The surface we are looking at is a mostly helical patch on a TetR family transcriptional regulator from Parvibaculaceae, where lysine and arginine side chains flank a leucine and two tyrosines. An 84-residue minibinder covers it.

The target sequence is: MTPPATAPAKAVATATRAGTPKARAPEAKQARAEALLQAAEAALVDASYHDITMLEIAKRAGLAKGTVYLYYPSKEALFLAVLMHKLDACFVAIDEGLKGDRQSADHIAKVLTGALLGPHALLSLLSLLFSQLEPGAGIDALVDFKRKLSARISDIGSTIEHSGGLKEGEGATLITRACALAIGLQQFASPPPDVIAELAIRAPELKKQPMNVEAELTDTLSDIIKARMSA

The starting binder is: SSSSSSSDRRAAAAHLFFPAMASADGSLGREERKEALEAYLRAIAEANGDDDDDDFELDDDDFDDLLEILADDPDVAFFFFFFS

Modelled complex:
């Protein structure tokens, strides 16, 4: 049974005064959840998602392993929260880059590109969303994530629309397409290093110039935005 | 048994954990309740693919904070810990 959306607010309302253990409990919960998010983000600097364990995250946060599961029921639920945090950074960058009225398609494309390529491991986690994170996160974490994401995409979509003079709904469509394209371009640009090394030895005639993901994404998004501005 | 569904193991652990925590009136000692919660959380971890045989303990501070919440408002604690 899923709890009602107001349950955390009720807990906060009953424990708002500092100086007693009772008043401290909701703040301590928030601090632990945040410490775990920060530990998970730090682990992504050193390793891929697949190689990270809940035990390592506990060690980085200075907590016992059982305590991690008190706050996050699975690795997938924790990293879904990490993904939302990284998407928030992306959305803040878009808001900041699109201040003011009537920006060119090229400017909007550069802002979107910078926002998507900027946060460490954002596209890596986003590429795992449907195959790994959503199936393993549990329904409550998934519903919470989708509600937050939908609200943020709606807001950023409106920002993009005002910036480019686009029609209602086109901004949300654009950011969704931008995410899909960025993931695909990154995958084409990032073959495993051992594959690159082996090809250099075994088949040097197949060596290709590395794709410039930033340029390819910017150019493609600019073309898409120009087309929507003309429609 | 090694192939029993994760849903079955979680339900079994919940049946042990819920009576232990619902007895917040003091019918069980602190250590017995901590042990029950650890068993429940271990079952959750196993259901979600964490089969490690590591020590699976709760920090005392976090458990004591939970006990304060349960003593104050048991309904809120159930919502807090049973999202799944």

Every structure here is computed, and every binding outcome is inferred from those models, with nothing measured.

At the start, the binder's second helix lies against target Tyr69, Leu70 and Pro73. An acidic loop follows, meeting target Lys65 and Gly66, and the third helix reaches target Arg32 and Tyr71. Each mutant is made from, and compared with, the best design so far, which we will call the template.

We begin with glutamate 57 to glutamine and glutamate 68 to alanine, which together are predicted to weaken binding. Binder Glu57, in the loop, shares a backbone hydrogen bond with target Gly66, and Gln57 loses it. Glutamine has the same backbone atoms, so the loss probably reflects the binder's shift in position. Binder residue 68 only grazes the target either way.

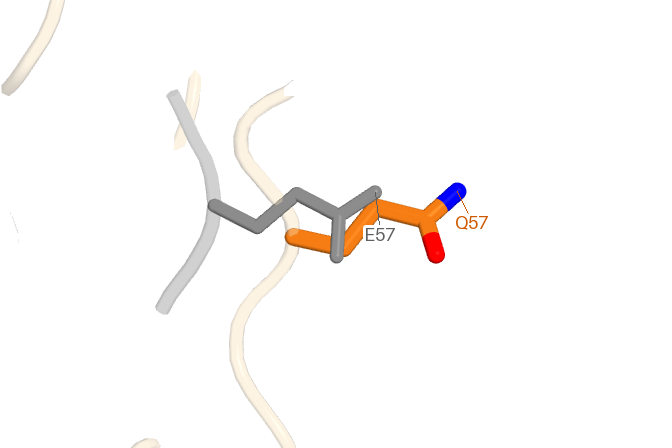
Glutamate 57 to glutamine, with no target residue near enough to draw; in close-ups, old side chains are gray, new ones orange and target residues blue. Throughout, dashed lines are the polar contacts of just the one model drawn; some don't hold up in repeat predictions, and the text doesn't count them.

Next come alanine 45 to glutamine and phenylalanine 80 to valine, and the predicted effect is strongly negative. Binder Ala45 sits against target Tyr69, while binder Phe80 merely brushes target Lys29. The mutant cannot be placed reliably on the target. Glutamine may crowd the tyrosine, though we cannot separate the two replacements.

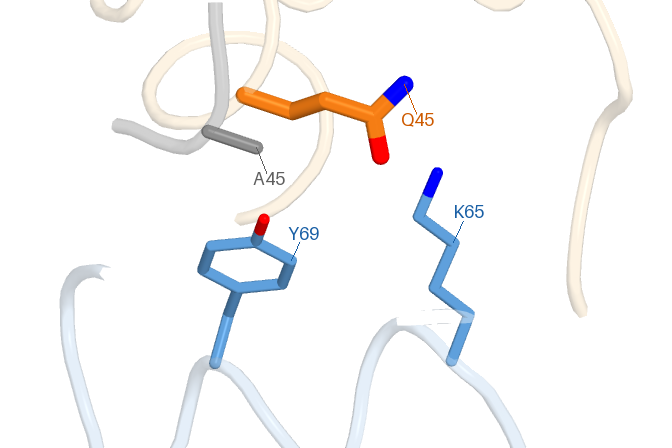
Alanine 45 to glutamine, overlaid on the template's pose beside target Lys65 and Tyr69.

With asparagine 48 to serine and glutamate 68 to tyrosine, predicted affinity decreases sharply. In the template, Asn48 of the second helix hydrogen bonds to the backbone of target Pro73 and touches target Ser74, and binder Glu68 skims target Lys22. No dependable complex emerges for the mutant, so there are no new contacts to tell us which replacement matters.

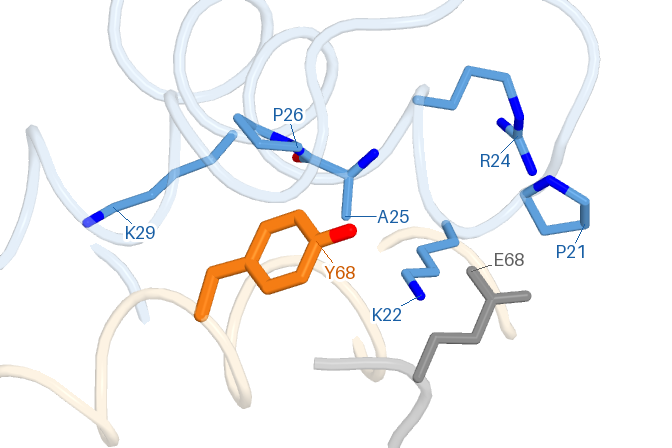
Glutamate 68 to tyrosine, overlaid on the template's pose near target Lys22, Ala25 and Lys29.

Changing aspartate 52 to tyrosine, leucine 58 to tyrosine and phenylalanine 82 to leucine is predicted to impair binding severely. Binder Asp52 forms a salt bridge with target Lys65, binder Leu58 rests on target Gly66 and Leu70, and binder Phe82 has no lasting partner. The mutant's placement is uncertain, perhaps because the loop loses a charge while having to accommodate two bulky rings.

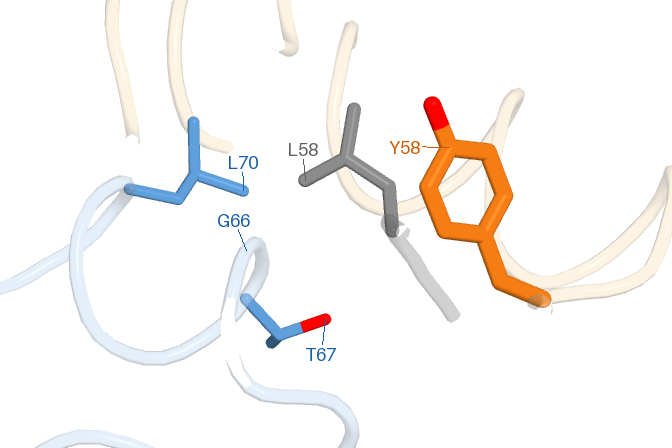
Leucine 58 to tyrosine, overlaid on the template's pose by target Gly66, Thr67 and Leu70.

Now take leucine 41 to glutamate, aspartate 50 to asparagine and glutamate 68 to asparagine, a set predicted to destabilize the complex greatly. Binder Leu41 covers target Tyr69 and Leu70, and binder Asp50 pairs with target Lys65. Putting a charge into a hydrophobic contact while neutralizing a salt bridge could explain why the mutant finds no convincing fit.

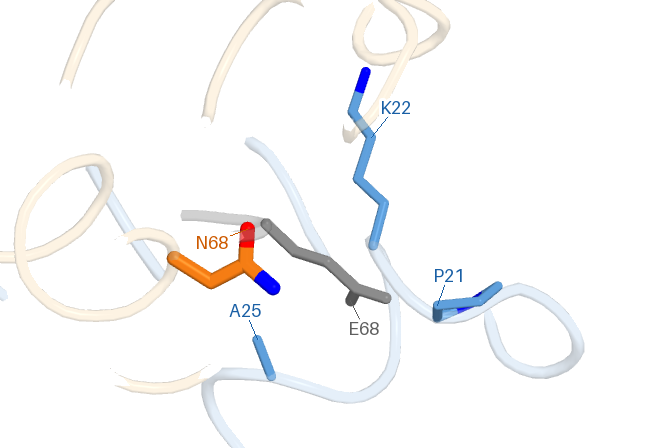
Glutamate 68 to asparagine, overlaid on the template's pose near target Pro21, Lys22 and Ala25.

For isoleucine 44 to methionine, glutamate 68 to tyrosine and aspartate 72 to tyrosine, the predicted effect is heavily negative. The template uses Ile44 against target Pro73 and Asp72 in a salt bridge with target Lys22, whereas the mutant has no trustworthy arrangement. Two mutants with binder Tyr68 have now fared badly, which makes it a suspect, but neither tests it alone.

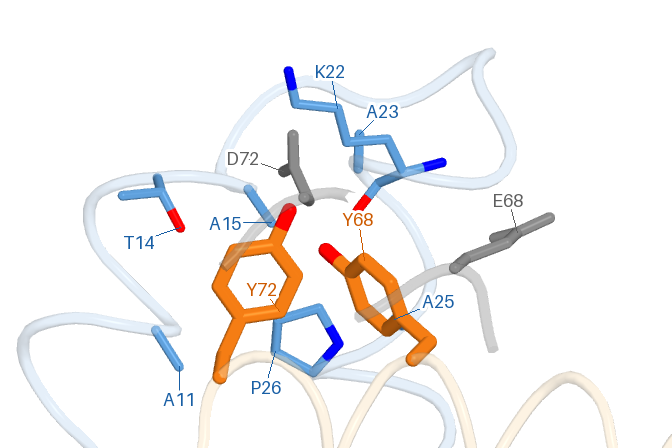
Glutamate 68 to tyrosine and aspartate 72 to tyrosine, overlaid on the template's pose around target Lys22, Ala25 and Pro26.

Leucine 41 to proline, together with phenylalanine 83 to tyrosine, is predicted to weaken binding drastically. Again the binder cannot be positioned with confidence. Its Phe83 only brushes target Asp140, so the likelier cause is position 41, where proline removes the leucine that covers target Tyr69 and Leu70 and, lacking a backbone amide hydrogen, may distort the helix.

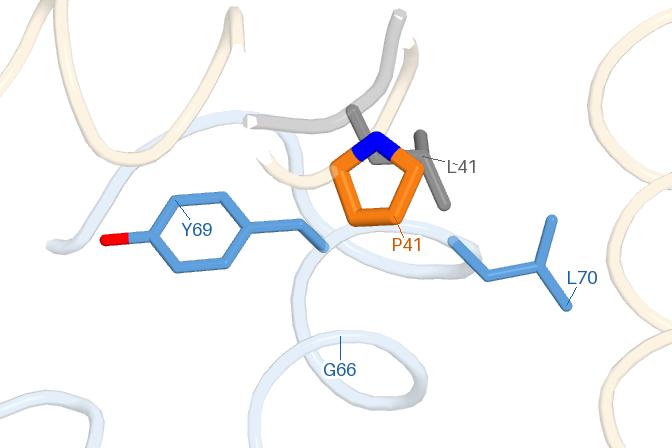
Leucine 41 to proline, overlaid on the template's pose facing target Gly66, Tyr69 and Leu70.

In the fourth helix we have valine 76 to alanine, phenylalanine 79 to arginine and phenylalanine 80 to proline, and predicted affinity decreases. Binder positions 76 and 79 let go of target Ala7 and Pro4, while the new proline meets target Asp140. The acidic loop also shifts, with binder Asp55 taking over Glu57's backbone bond to target Gly66. A proline disturbing the helix might cause this rearrangement.

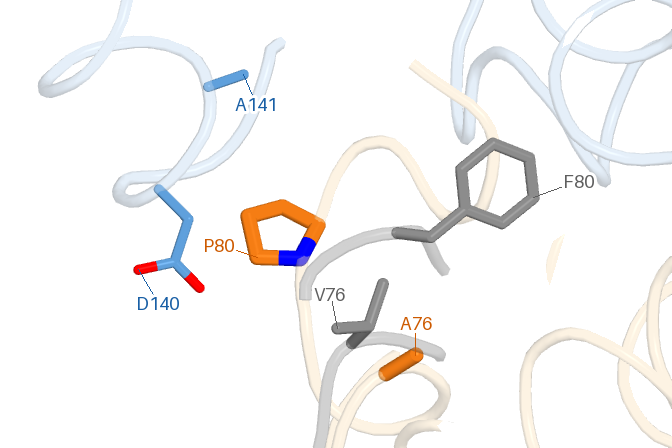
Phenylalanine 80 to proline and valine 76 to alanine, with target Asp140 and Ala141.

Aspartate 62 to glutamate, phenylalanine 81 to leucine and phenylalanine 82 to leucine are together predicted to impair binding greatly. Binder Asp62, in the third helix, forms a salt bridge with target Arg32 and a hydrogen bond with target Tyr71, while binder Phe81 lies on target Leu70. The mutant yields no reliable model of the complex. Glutamate keeps the charge but may be too long for this site, and losing the ring at 81 could also contribute.

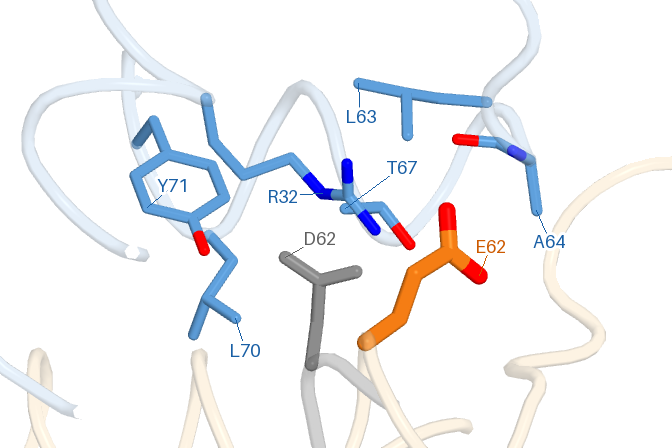
Aspartate 62 to glutamate, overlaid on the template's pose among target Arg32, Thr67 and Tyr71.

In the loop we have phenylalanine 56 to methionine and leucine 58 to valine, and predicted affinity increases. Binder Met56 keeps the ring's contacts with target Lys65, Gly66 and Tyr69. The shorter Val58 stays on target Gly66 but releases Leu70. As the binder shifts, its Leu37 reaches target Leu70 and its Leu41 reaches target Gly66, suggesting that slimmer loop residues let the second helix settle closer. The pair goes forward in the new template.

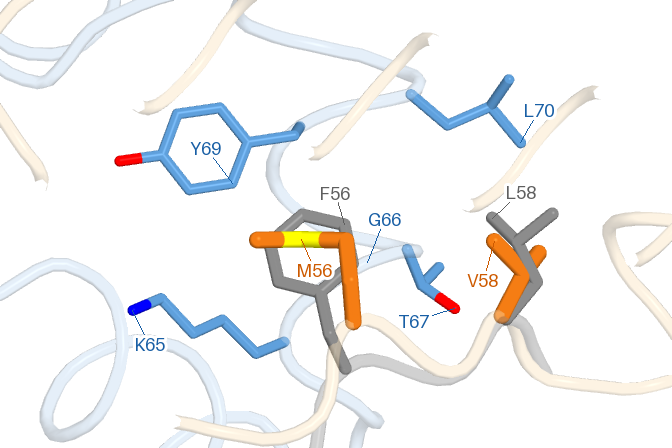
Phenylalanine 56 to methionine and leucine 58 to valine, with target Lys65, Gly66, Tyr69 and Leu70.

Alanine 45 to tryptophan, with serine 84 to alanine, is predicted to destabilize the complex severely. Binder Ala45 touches only target Tyr69, and the tryptophan adds target Met54, Leu55 and Lys65. Along the same helix, however, binder Leu41, Ile44 and Asn48 stop packing against target Leu70, Pro73 and Ser74, respectively. The large ring seems to lever the helix away, gaining contacts at its neighbors' expense. Binder position 84 gives up only a faint touch on target Lys29.

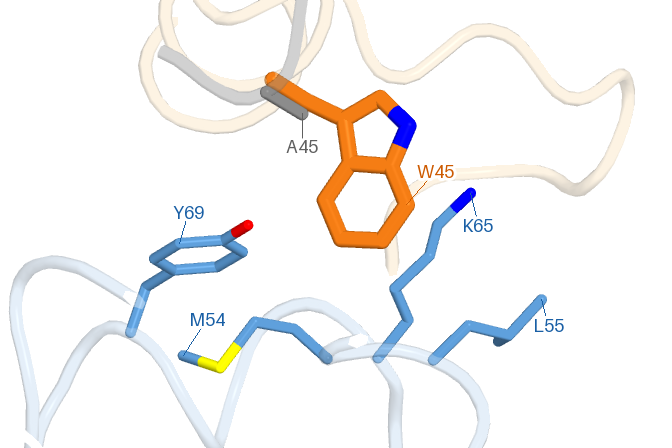
Alanine 45 to tryptophan, with target Met54, Leu55, Lys65 and Tyr69.

Now consider methionine 21 to leucine, asparagine 48 to serine and phenylalanine 79 to arginine, which are predicted to strengthen binding. Binder Ser48 stays against target Ser74 but lacks the asparagine's hydrogen bond to target Pro73, and binder Leu37 leaves target Leu70. Binder positions 21 and 79 have no persistent target partner before or after, so these contacts do not explain the gain. Ser48 and Arg79 each appeared in a losing mutant, hinting that their companions or the older template were responsible there. All three replacements join the template.

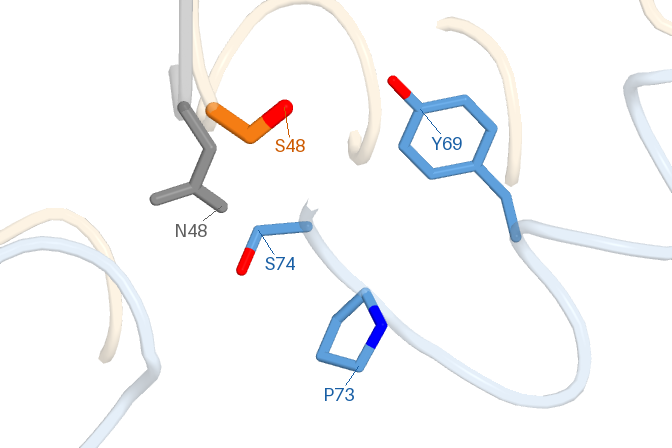
Asparagine 48 to serine, beside target Tyr69, Pro73 and Ser74.

With aspartate 54 to glutamate, glutamate 68 to aspartate and phenylalanine 81 to histidine, the predicted effect is negative. Binder Phe81 by now lies across target Lys29, Leu70 and Tyr71, and the more polar histidine leaves them for target Pro73. Binder Glu54 still touches target Lys65, but without the aspartate's salt bridge. Either loss might outweigh the new contacts, which include binder Asp68 on target Lys22 and binder Asp52 pairing with target Lys65.

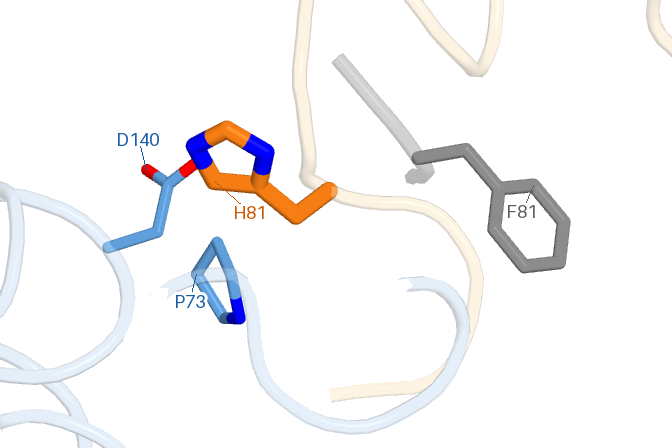
Phenylalanine 81 to histidine, with target Pro73 and Asp140.

When we change aspartate 50 to serine, phenylalanine 80 to lysine and phenylalanine 83 to tyrosine, predicted affinity decreases steeply. Binder Ser50 keeps a hydrogen bond to target Tyr69 but cannot form the salt bridge with target Lys65. Binder Lys80 loses the phenylalanine's hold on target Pro26 and Lys29, while residue 83 still only skims target Asp140. The missing charge at 50 is a plausible cause, though it is not isolated.

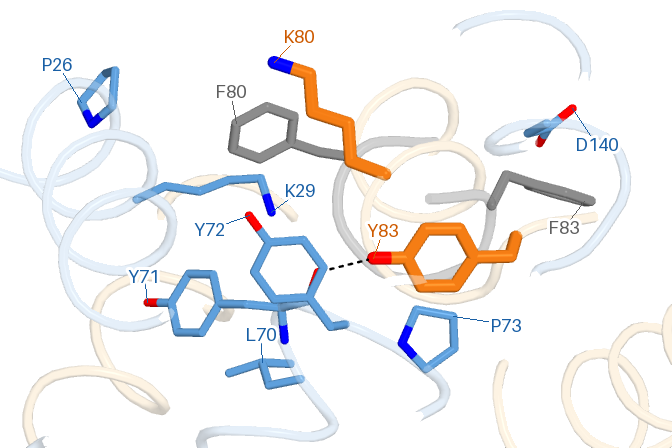
Phenylalanine 83 to tyrosine and phenylalanine 80 to lysine, near target Pro26, Lys29 and Asp140.

Aspartate 50 to glutamate, aspartate 62 to alanine and phenylalanine 78 to tyrosine are predicted to impair binding. The longer binder Glu50 trades target Lys65 and Tyr69 for Met54. Binder Ala62 touches target Arg32 but loses the polar bonds to it and to Tyr71, although binder Asp61 picks up the arginine, perhaps softening the loss. Binder residue 78 stays clear of the target. Both aspartates appear to supply a precisely placed charge.

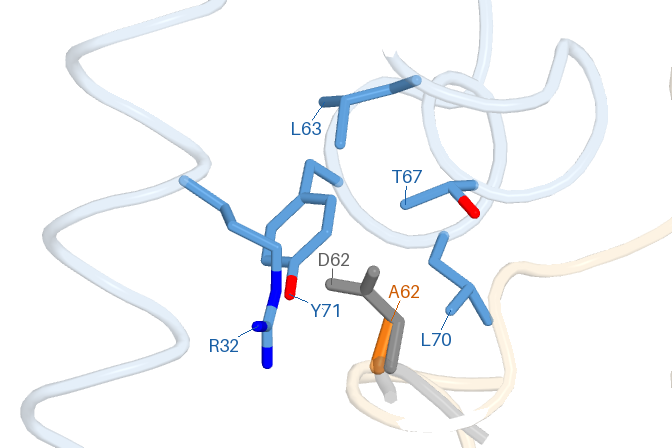
Aspartate 62 to alanine, among target Arg32, Thr67 and Tyr71.

Alanine 39 to asparagine, aspartate 75 to glutamate and phenylalanine 80 to arginine leave predicted affinity essentially unchanged. Binder positions 39 and 75 make no lasting target contact in either form. Arg80 gives up target Pro26 and Lys29, while binder Ser84 gains a hydrogen bond to target Asp140 and binder Asp62 settles against target Arg32. The ring at 80 may therefore be dispensable, or its loss compensated. We keep the existing template.

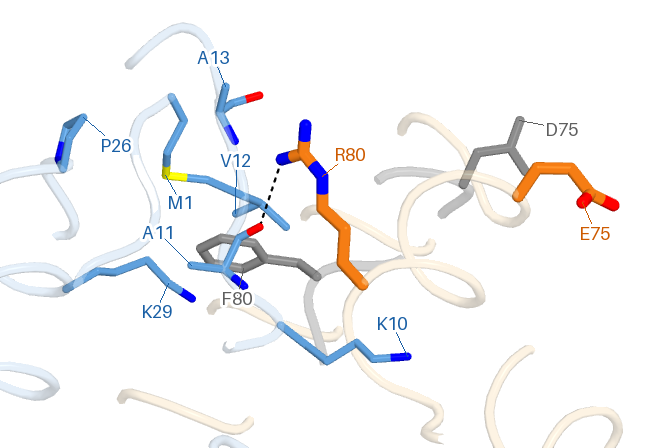
Phenylalanine 80 to arginine and aspartate 75 to glutamate, with target Lys10, Pro26 and Lys29.

Phenylalanine 80 to proline, with phenylalanine 83 to serine, is predicted to weaken binding. Binder Pro80 retains target Lys29, including the backbone hydrogen bond, but releases Pro26, and binder Ser83 loses a light touch on target Asp140. Binder Glu68 gains a salt bridge with target Arg17. Since arginine at 80 was tolerated with less contact, strain from a helical proline or loss of the ring at 83 seems the better explanation.

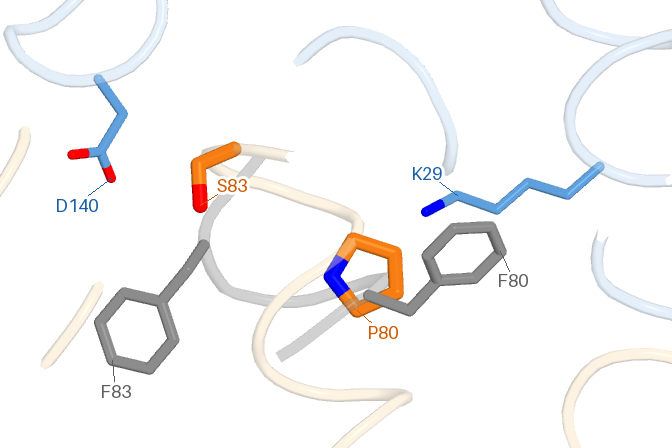
Phenylalanine 83 to serine and phenylalanine 80 to proline, with target Lys29 and Asp140.

The best design is thus the template carrying Leu21, Ser48, Met56, Val58 and Arg79. Together these are predicted to improve binding greatly over the start, and the interface is modelled with confidence.

Its sequence is: SSSSSSSDRRAAAAHLFFPALASADGSLGREERKEALEAYLRAIAEASGDDDDDDMEVDDDDFDDLLEILADDPDVAFRFFFFS

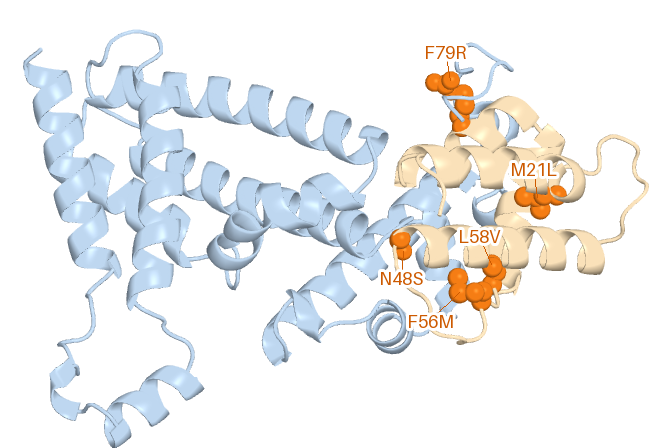
The whole final complex, with the target pale blue, the binder pale orange and the side chains that differ from the start as orange spheres.

So what does this target want from a binder? The predictions favor a helix with hydrophobic Leu41 over target Tyr69 and Leu70, Ile44 on target Pro73, a small Ala45 against target Tyr69, and a small polar residue at 48 beside target Ser74. In the binder's loop they favor flexible Met56 paired with compact Val58, and a backbone bond from residue 57 to target Gly66. They favor short acidic side chains around this core: binder Asp50 and Asp54 for target Lys65, Asp59 for target Ala64 and Thr67, and Asp62 for target Arg32 and Tyr71. Binder Phe81 adds a nonpolar ring across target Lys29, Leu70 and Tyr71.

Because every mutant carries several replacements, the cautions remain inferences. The predictions lean against charge or proline at binder position 41, bulk at 45, tyrosine at 58 or 68, proline at 80, giving up the phenylalanine at 81, and lengthening or neutralizing the aspartates at 50 and 62.